# Reading an interface: minibinder substitutions against a DinB family protein

The target is a DinB family protein from Falsibacillus, or possibly one domain of it. Its binding site spans helices, short strands and loops, mixing aromatic and aliphatic side chains with histidines and charged groups.

Target sequence: MNKQTILSEKASVAHWAENKKSISNHKWFAPLKEGSWGTGDVISHFIVWDEFLLEHRLPYIMNHEPFPAFKIDVQKMNQDASDYARAGISKEQLIDEFTSIRSKLVQMINSIPEERFDSMHQIGSRSLTLNDYFMGLIEHDQKHMQEIDDFLNDDEMKQ

Starting binder, 64 residues with three helices: MIDPDFDDADAFELFLAFLDRFDNSPDDDEETRRYLLRRMARRLIRRFRRSGNRGFLRIVKRLL

Structure prediction before any mutation:
Amino acid sequence: MNKQTILSEKASVAHWAENKKSISNHKWFAPLKEGSWGTGDVISHFIVWDEFLLEHRLPYIMNHEPFPAFKIDVQKMNQDASDYARAGISKEQLIDEFTSIRSKLVQMINSIPEERFDSMHQIGSRSLTLNDYFMGLIEHDQKHMQEIDDFLNDDEMKQ
Amino acid sequence: MIDPDFDDADAFELFLAFLDRFDNSPDDDEETRRYLLRRMARRLIRRFRRSGNRGFLRIVKRLL
Repeated sequence: MNKQTILSEKASVAHWAENKKSISNHKWFAPLKEGSWGTGDVISHFIVWDEFLLEHRLPYIMNHEPFPAFKIDVQKMNQDASDYARAGISKEQLIDEFTSIRSKLVQMINSIPEERFDSMHQIGSRSLTLNDYFMGLIEHDQKHMQEIDDFLNDDEMKQ
Repeated sequence: MIDPDFDDADAFELFLAFLDRFDNSPDDDEETRRYLLRRMARRLIRRFRRSGNRGFLRIVKRLL
């Protein structure tokens, strides 16, 4: 994992999401599996987590400051994301909001010097490598993308 | 309907919050704190192995 791979992988999710504008509006919130999120919920979840990174993680990385203690109620954060997606914003507008925020995230990651990606970053009395942190975020993106793509392929075959 | 999906980013950020509380907790002895940290870390290792999240897996393993 290196800076260029991280930038490429994070940016690719925006291109993938643009292609999801072709999903019919009736399928936008269909659960990906029984009892789970739909595609629209996932896109809104990506927006909220990108905003979290831009506000609460990247500035501290850039300033060589330890991550602050996490005080966010994750369950509320995810429920608010789903509520936002379902409150009247169109699929196209939600995707455009995501591609905009992801572009800002990619720009801020690009401002981190390449040598920082193999070095340790402080979190309280502990540390983590930025490469492993961003790898984890990339793999999280890819898991959700795969779940959506699997659902859309399976749903197409059931027609 | 309540989303039952507790994803890897959620689990990882709750782990970071857990570490912060345990590093600053006045309420447990050192041996109890180490036991609870190892137990949570092992649960997260199993989770990230199932999901294939290598980045978060490496971070949690380093803290075990």

Every complex here is a computed model, and every binding outcome is a prediction drawn from such models, not a measurement. Each mutant is made from, and compared with, the incumbent: the best design so far.

## Asp8→Glu

Binder Asp8, in helix 1, grazes target His140 and Lys143. Is the longer glutamate worth pursuing for binding?

Result: No, it is predicted to bind worse, and the starting design stays.

Glu8 adds only a glancing contact with target Glu139, while packing against target Ala69, Asp132 and Tyr133 is reduced elsewhere. Bringing an acid toward Glu139 may be unfavorable.

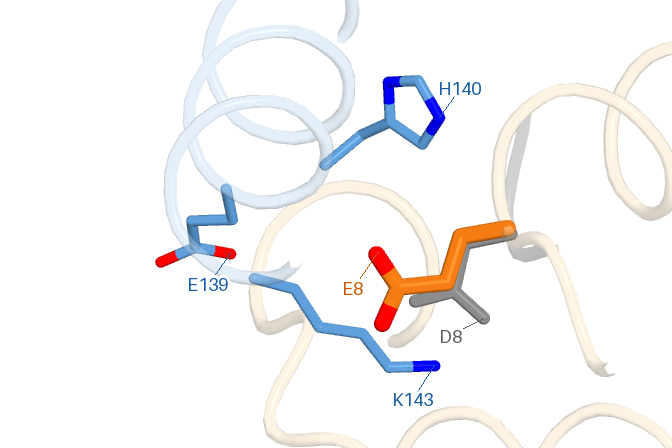
Asp8→Glu near target Glu139, His140 and Lys143, with the old side chain gray, the new one orange and target residues blue. Only one of the repeated predictions is pictured each time, with dashes for its possible hydrogen bonds; some don't hold up in repeat predictions, and the text doesn't count them.

## Phe56→Tyr + Arg62→Asn

In binder helix 3, Phe56 rests against target Gly136 and Leu137, while Arg62 skims target Met120 and Ser127. If we introduce both substitutions, does binding go down?

Result: Yes, predicted binding drops sharply, and neither is kept.

The mutant cannot be placed reliably on the target. Tyrosine's hydroxyl may crowd the snug fit over Gly136, but this pair cannot separate the two effects.

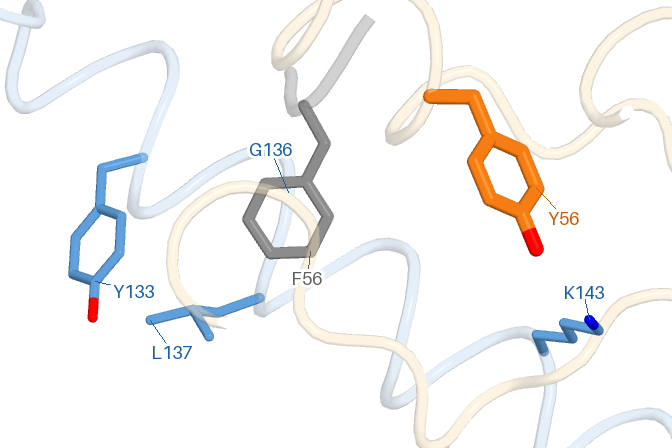
Phe56→Tyr overlaid on the earlier pose, with target Tyr133, Gly136, Leu137 and Lys143.

## Asp23→Met + Arg58→Asn

Binder Asp23, in helix 1, hydrogen-bonds to target Ser125 and forms a salt bridge with target Arg126. Binder Arg58, in helix 3, lies against target Asp132 and pairs with its charge. How does this mutant fare against the incumbent?

Result: It fares far worse in the prediction and is set aside.

No dependable pose emerges. Both replacements are neutral, so losing complementary charges is a plausible cause, though either substitution could dominate.

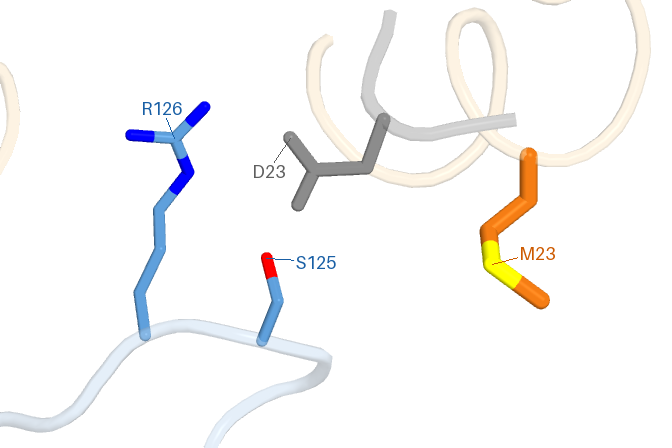
Asp23→Met overlaid on the earlier pose, with target Ser125 and Arg126.

## Arg62→Glu

Binder Arg62, late in helix 3, makes only faint contact with target Met120 and Ser127. Does reversing its charge improve affinity?

Result: Yes, predicted affinity improves, and this mutant becomes the incumbent.

Glu62 sits near target Asp132, a like charge that should repel it, so the contacts do not explain the gain. The arginine appears dispensable.

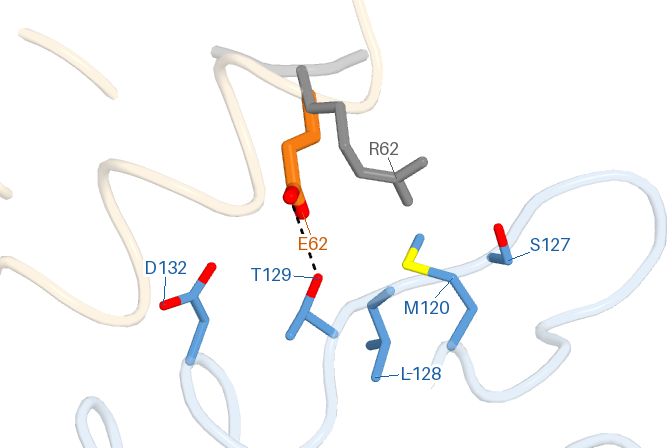
Arg62→Glu with target Met120, Ser127, Leu128, Thr129 and Asp132.

## Ala9→Leu + Ala17→Asp

In binder helix 1, Ala9 sits against target Trp49 and His140, and Ala17 brushes target Phe70 and Ile72. With these substitutions, does the binder hold on any differently?

Result: Yes, it is predicted to hold on better. Both join Glu62 in the incumbent.

Leu9 keeps alanine's partners and also reaches target Leu137, while Asp17 settles against target Ile72. Nearby, binder Glu13 gains a hydrogen bond to target Tyr133 but leaves target Phe52. Leucine plausibly fills hydrophobic space that alanine leaves open, although neither substitution is tested alone.

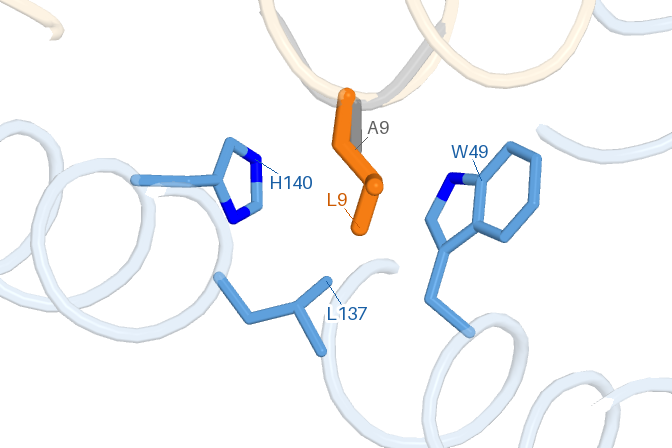
Ala9→Leu with target Trp49, Leu137 and His140.

## Arg54→Glu

Binder Arg54 begins helix 3 and engages target Glu139 through both a salt bridge and a backbone hydrogen bond. What would you anticipate from glutamate here?

Result: Essentially no change in predicted binding. The incumbent keeps Arg54.

The salt bridge disappears, but the backbone bond survives. This suggests that the position of the main chain matters more here than the charge of the side chain.

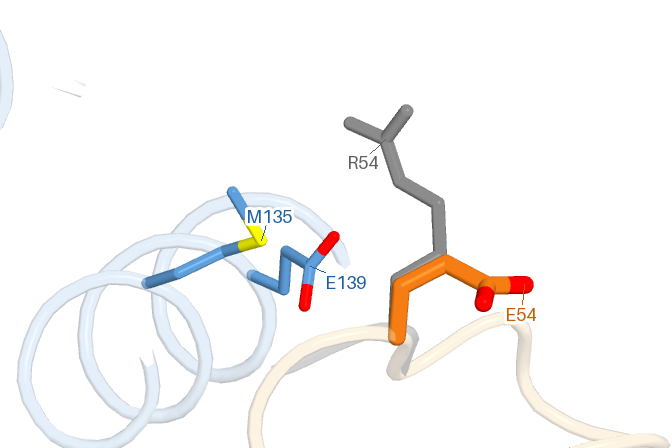
Arg54→Glu with target Met135 and Glu139.

## Ile59→Ala

Binder Ile59, in helix 3, nestles among target Leu128, Asp132 and Tyr133. Is the alanine mutant worth pursuing?

Result: No, it is predicted to bind far worse, so Ile59 stays.

The model finds no trustworthy bound arrangement. Alanine's methyl group probably cannot fill the space occupied by branched isoleucine, leaving the helix poorly supported on Leu128 and Tyr133.

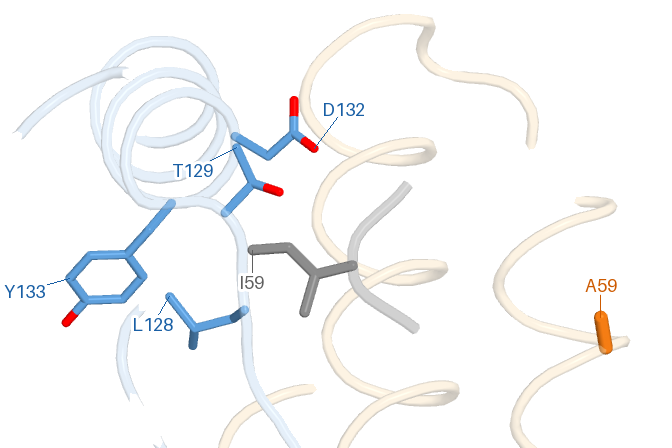
Ile59→Ala overlaid on the earlier pose, with target Leu128, Thr129, Asp132 and Tyr133.

## Leu16→Arg + Asp17→Thr + Phe22→Ala + Arg58→Ala

Binder Leu16, Asp17 and Phe22, in helix 1, contact target Leu128, Ile72 and Arg126, respectively. Binder Arg58 touches target Met135 and forms a salt bridge with target Asp132. If we replace all four, does binding go down?

Result: Yes, predicted binding drops, and the incumbent stands.

Arg16 meets target Phe67 instead, Thr17 makes only light contacts, and Ala22 has no lasting partner. Ala58 still touches target Asp132, without the salt bridge. Reduced packing and lost charge pairing may both contribute.

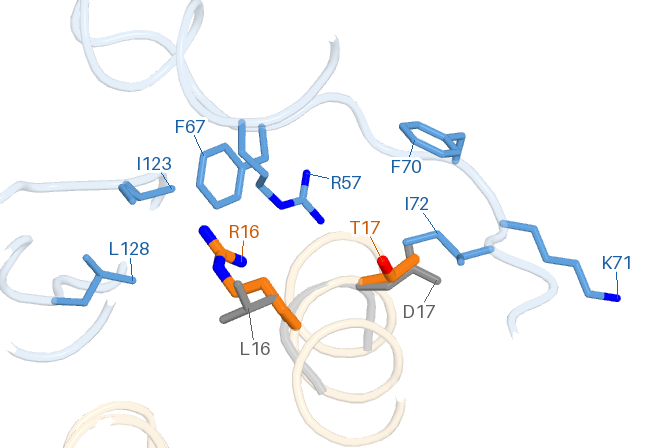
Leu16→Arg + Asp17→Thr with target Phe67, Ile72, Leu128 and neighboring residues.

## Asp3→Ser

Binder Asp3 lies in the opening loop, with no persistent target contact. How does serine fare by comparison?

Result: It is predicted to fare worse, and Asp3 remains.

Ser3 also has no partner. Contacts shift elsewhere: binder Phe6 meets target Val74 and Gln75, while binder Leu16 and Leu19 leave target Leu128 and Ile123. Nothing at position 3 itself explains the decline.

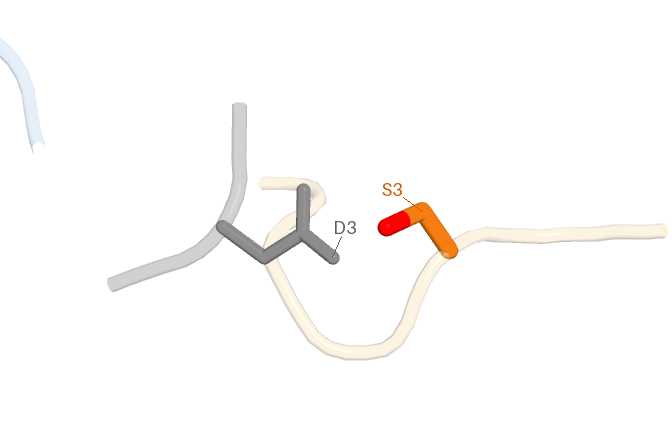
Asp3→Ser with the old binder overlaid on the new pose and no target residue close enough to draw.

## Ile2→Thr + Asp20→Tyr + Asp23→Gln + Phe56→Tyr

Binder Ile2, in the opening loop, has no stable partner, and Asp20, in helix 1, grazes target Ala69. Binder Asp23 engages target Ser125 and Arg126, while Phe56 covers target Tyr133, Gly136 and Leu137. Does this combination improve affinity?

Result: No, predicted affinity falls steeply, and nothing carries forward.

The binder's placement becomes uncertain. Tyrosine at 56 and a neutral residue at 23 each recur from earlier poor mutants, making both suspects.

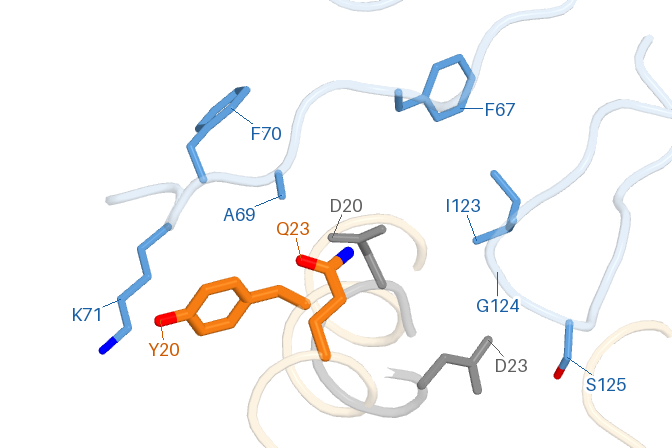
Asp20→Tyr + Asp23→Gln overlaid on the earlier pose, with target residues including Ala69, Ile123 and Ser125.

## Phe56→Tyr

The ring of binder Phe56 lies across target Tyr133, Gly136 and Leu137. If we add only a hydroxyl, does the binder hold on any differently?

Result: Yes, it is predicted to lose much of its hold. Phe56 stays.

No reliable complex results. Glycine has no side chain, so a ring can approach the target helix closely; a hydroxyl may clash there or be buried without a partner. This substitution alone could account for both earlier declines involving Tyr56.

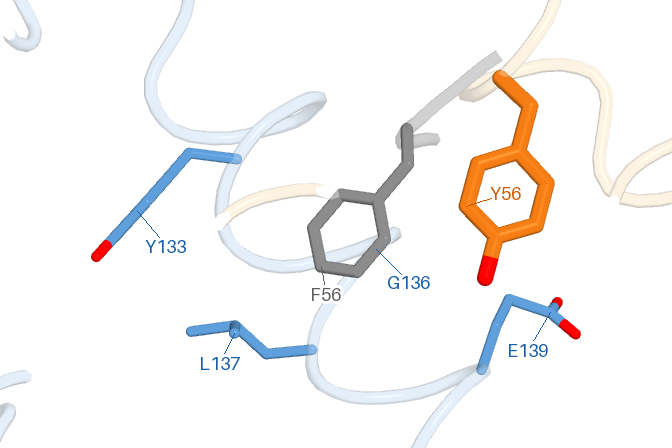
Phe56→Tyr with target Tyr133, Gly136, Leu137 and Glu139.

## Arg34→Glu + Ile59→Ala

Binder Arg34, in helix 2, makes no sustained target contact, while Ile59 fits against target Leu128, Asp132 and Tyr133. What outcome would you anticipate from this pair?

Result: A large predicted decline, leaving the incumbent in place.

As with Ile59→Ala alone, the pose is unresolved. Lost hydrophobic bulk is probably enough to explain it, and Glu34 provides no rescue.

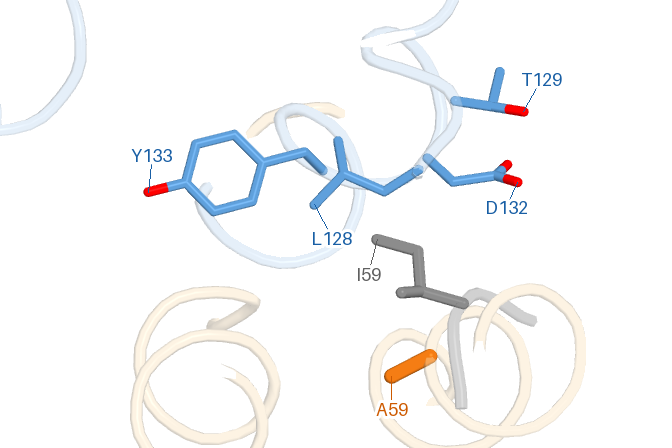
Ile59→Ala superimposed on the earlier pose beside target Leu128, Thr129, Asp132 and Tyr133.

## Met1→Leu + Phe56→Asn

Binder Met1 has no regular target partner, whereas Phe56 contacts target Tyr133, Gly136 and Leu137. Is this mutant worth pursuing for binding?

Result: No, its modeled binding is far worse, and it is dropped.

Leu1 remains unengaged, and Asn56 only brushes target Gly136. Helix 1 also loses contacts with target Trp49, Tyr133 and Leu137. Alongside the tyrosine result, this suggests that position 56 needs a well-fitting nonpolar group, though Asn56 is not tested alone.

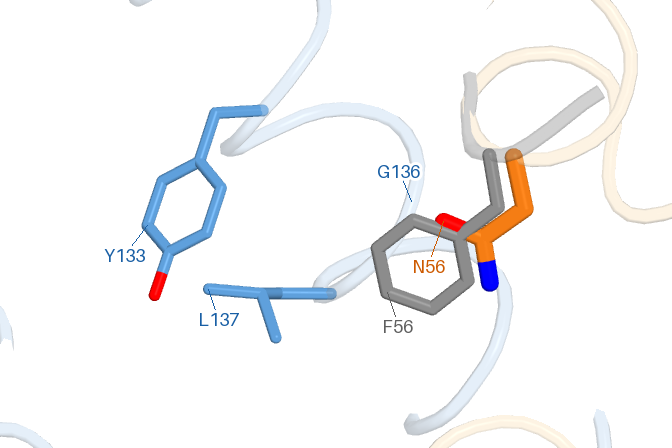
Phe56→Asn with target Tyr133, Gly136 and Leu137.

## Asp20→Phe

Binder Asp20, in helix 1, just reaches target Ala69. How does phenylalanine fare in its place?

Result: It fares about equally in the prediction, so Asp20 stays.

Phe20 spreads across target Pro68, Ala69, Ile123 and Gly124. However, binder Leu19 leaves target Ile123, and binder Asp23 loses its bond to the backbone of target Ser125. Gains and losses may cancel; added contact need not mean a better design.

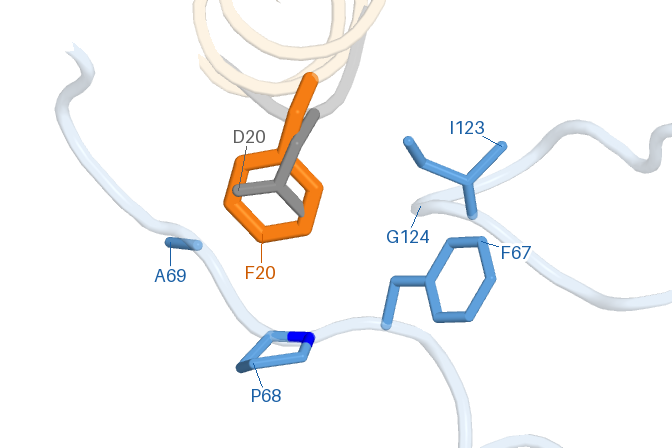
Asp20→Phe with target Phe67, Pro68, Ala69, Ile123 and Gly124.

## Met1→Val + Asp7→Glu + Asp10→Glu + Gly52→Ser

Binder Asp7, just before helix 1, hydrogen-bonds to target His45, His140 and His144. Binder Asp10, within that helix, bonds to target Trp49 and Asn78 and touches Val74. In the binder's loops, Met1 is unengaged and Gly52 skims target Glu139. Do these substitutions improve affinity?

Result: No, computed affinity drops greatly, and none is retained.

Glu7 reaches target Trp37 but loses the His140 bond, while Glu10 keeps Asn78 and loses Trp49. Binder Leu9 also leaves target Leu137. The longer acids may displace helix 1, although serine could also strain the loop at position 52.

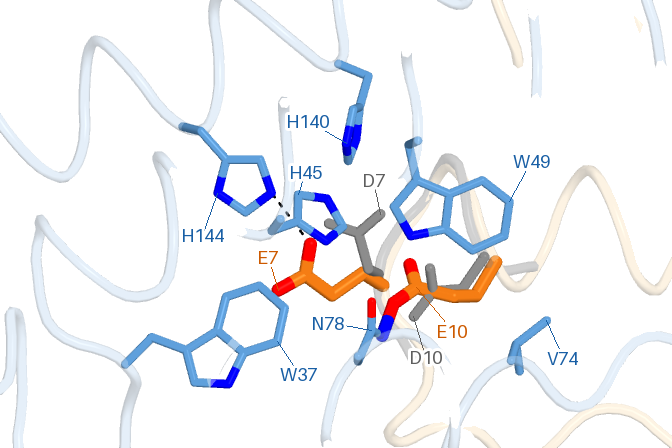
Asp7→Glu + Asp10→Glu with target Trp37, His45, Trp49, Val74, Asn78, His140 and His144.

## Ile2→Asp + Glu13→Leu + Arg21→Met + Gly55→Arg

Binder Glu13, in helix 1, lies against target Trp49, pairs with Arg57 and hydrogen-bonds to Tyr133. Binder Arg21 grazes target Lys71, Gly55 in helix 3 bonds through its backbone to target Glu139, and Ile2 has no fixed partner. Does binding go down with this set?

Result: Yes, predicted binding drops heavily. The incumbent is unchanged.

There is no credible pose to inspect. Leucine cannot reproduce Glu13's polar interactions, and arginine at 55 may crowd the start of helix 3. Their separate effects remain unknown.

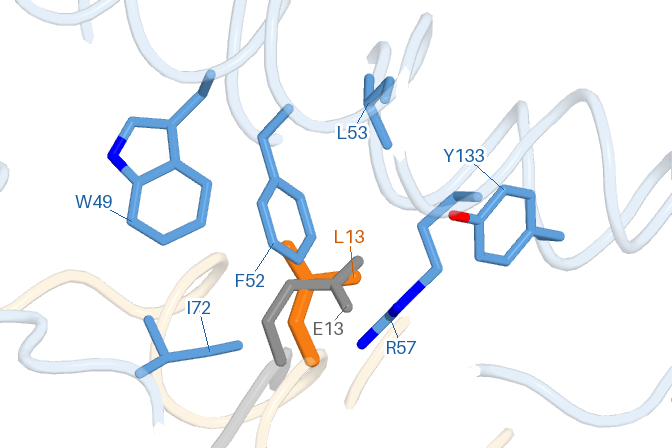
Glu13→Leu with target Trp49, Phe52, Leu53, Arg57, Ile72 and Tyr133.

## Ile2→Leu

Binder Ile2 sits near the chain's beginning without a lasting target contact. Does swapping in leucine change the binder's hold?

Result: Not really; the predicted hold is about the same, and Ile2 remains.

Leu2 is likewise unengaged, although binder Asp7 gains packing against target His140. Exchanging similar side chains away from the interface probably disturbs little.

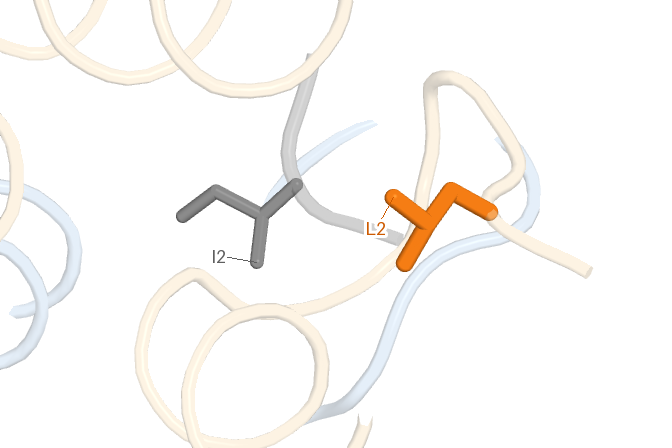
Ile2→Leu with the old binder overlaid on the new pose and no target residue near enough to show.

## Ile2→Val

Valine shortens the same unengaged binder residue, Ile2, by one carbon. What would you anticipate for binding?

Result: Essentially no predicted change, so the incumbent stays.

Val2 finds no steady partner. Binder Leu19 loses target Ile123, and binder Asp23 loses the backbone of target Ser125, suggesting that these particular contacts contribute little.

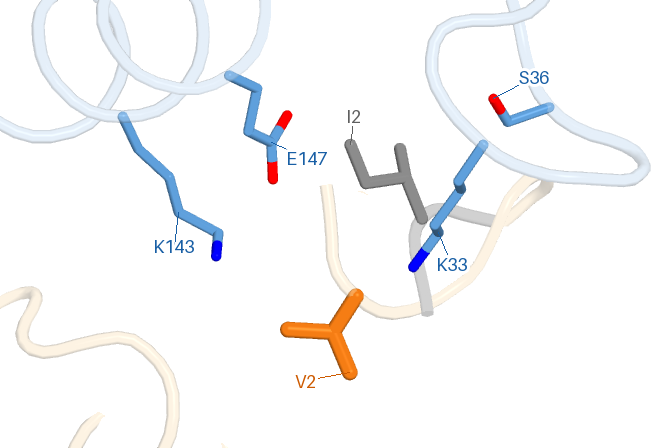
Ile2→Val with target Lys33, Ser36, Lys143 and Glu147.

## Phe6→Ile + Asp10→Ser + Asp27→Pro + Ser51→Arg

Binder loop residues Phe6 and Asp27 lack persistent target contacts. Binder Asp10 bonds to target Trp49 and Asn78 and touches Val74, while binder Ser51, in helix 2, rests against target Lys143. Is this mutant worth pursuing?

Result: Yes, it is predicted to bind better, and all four substitutions enter the incumbent.

Ile6 brushes target Val74, Ser10 retains target Val74 and Asn78, and Pro27 stays unengaged. Arg51 lies against target Lys143 despite their like charges. Binder Glu13 gains packing with target Phe52 and Ile72 but loses its Tyr133 bond; binder Asp7 gains packing with target His140 but loses its His45 and His144 bonds.

A smaller residue at 10 may let helix 1 settle better, and proline may stiffen its loop, but no single substitution can take the credit.

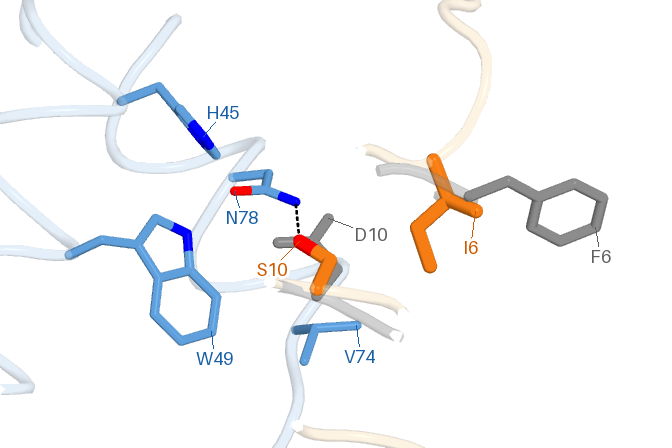
Phe6→Ile + Asp10→Ser with target His45, Trp49, Val74 and Asn78.

## The resulting design

The best design carries Phe6→Ile + Ala9→Leu + Asp10→Ser + Ala17→Asp + Asp27→Pro + Ser51→Arg + Arg62→Glu. It is predicted to bind far better than the start, with a confidently modeled interface. In this complex, binder Glu62 also hydrogen-bonds to target Thr129.

Final sequence: MIDPDIDDLSAFELFLDFLDRFDNSPPDDEETRRYLLRRMARRLIRRFRRRGNRGFLRIVKELL

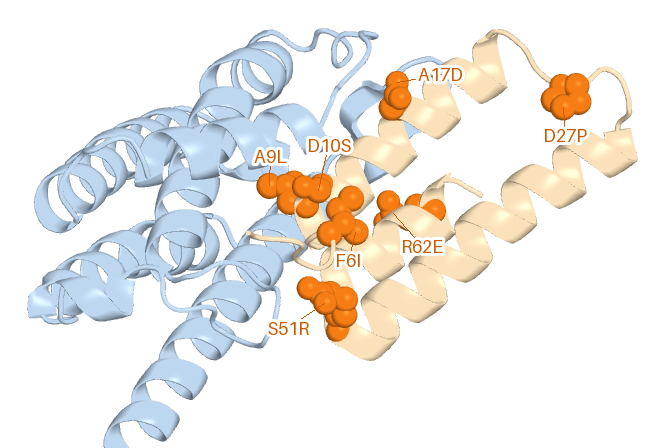
The whole final complex, with the target pale blue, the binder pale orange and side chains that differ from the start as orange spheres.

## What this target wants from a binder

The predictions most clearly favor fitted nonpolar side chains on binder helix 3: phenylalanine at 56, over target Gly136 and Leu137, and isoleucine at 59, against target Leu128 and Tyr133. The backbone at binder positions 54 and 55 meets target Glu139, with little dependence on the charge at 54. At 62, glutamate is favored over arginine.

Evidence for the other main contacts comes from combined substitutions and is less certain. It favors leucine at binder position 9, beside target Trp49 and Leu137, and short polar residues at 7 and 10. It also supports keeping binder Glu13, Asp23 and Arg58 opposite target Arg57, Arg126 and Asp132, respectively.

The predictions argue against tyrosine and probably other polar groups at binder position 56, shrinking Ile59, lengthening Asp8, and replacing Asp3 with serine. Aromatic bulk at 20 and conservative changes at 2 offer no predicted advantage.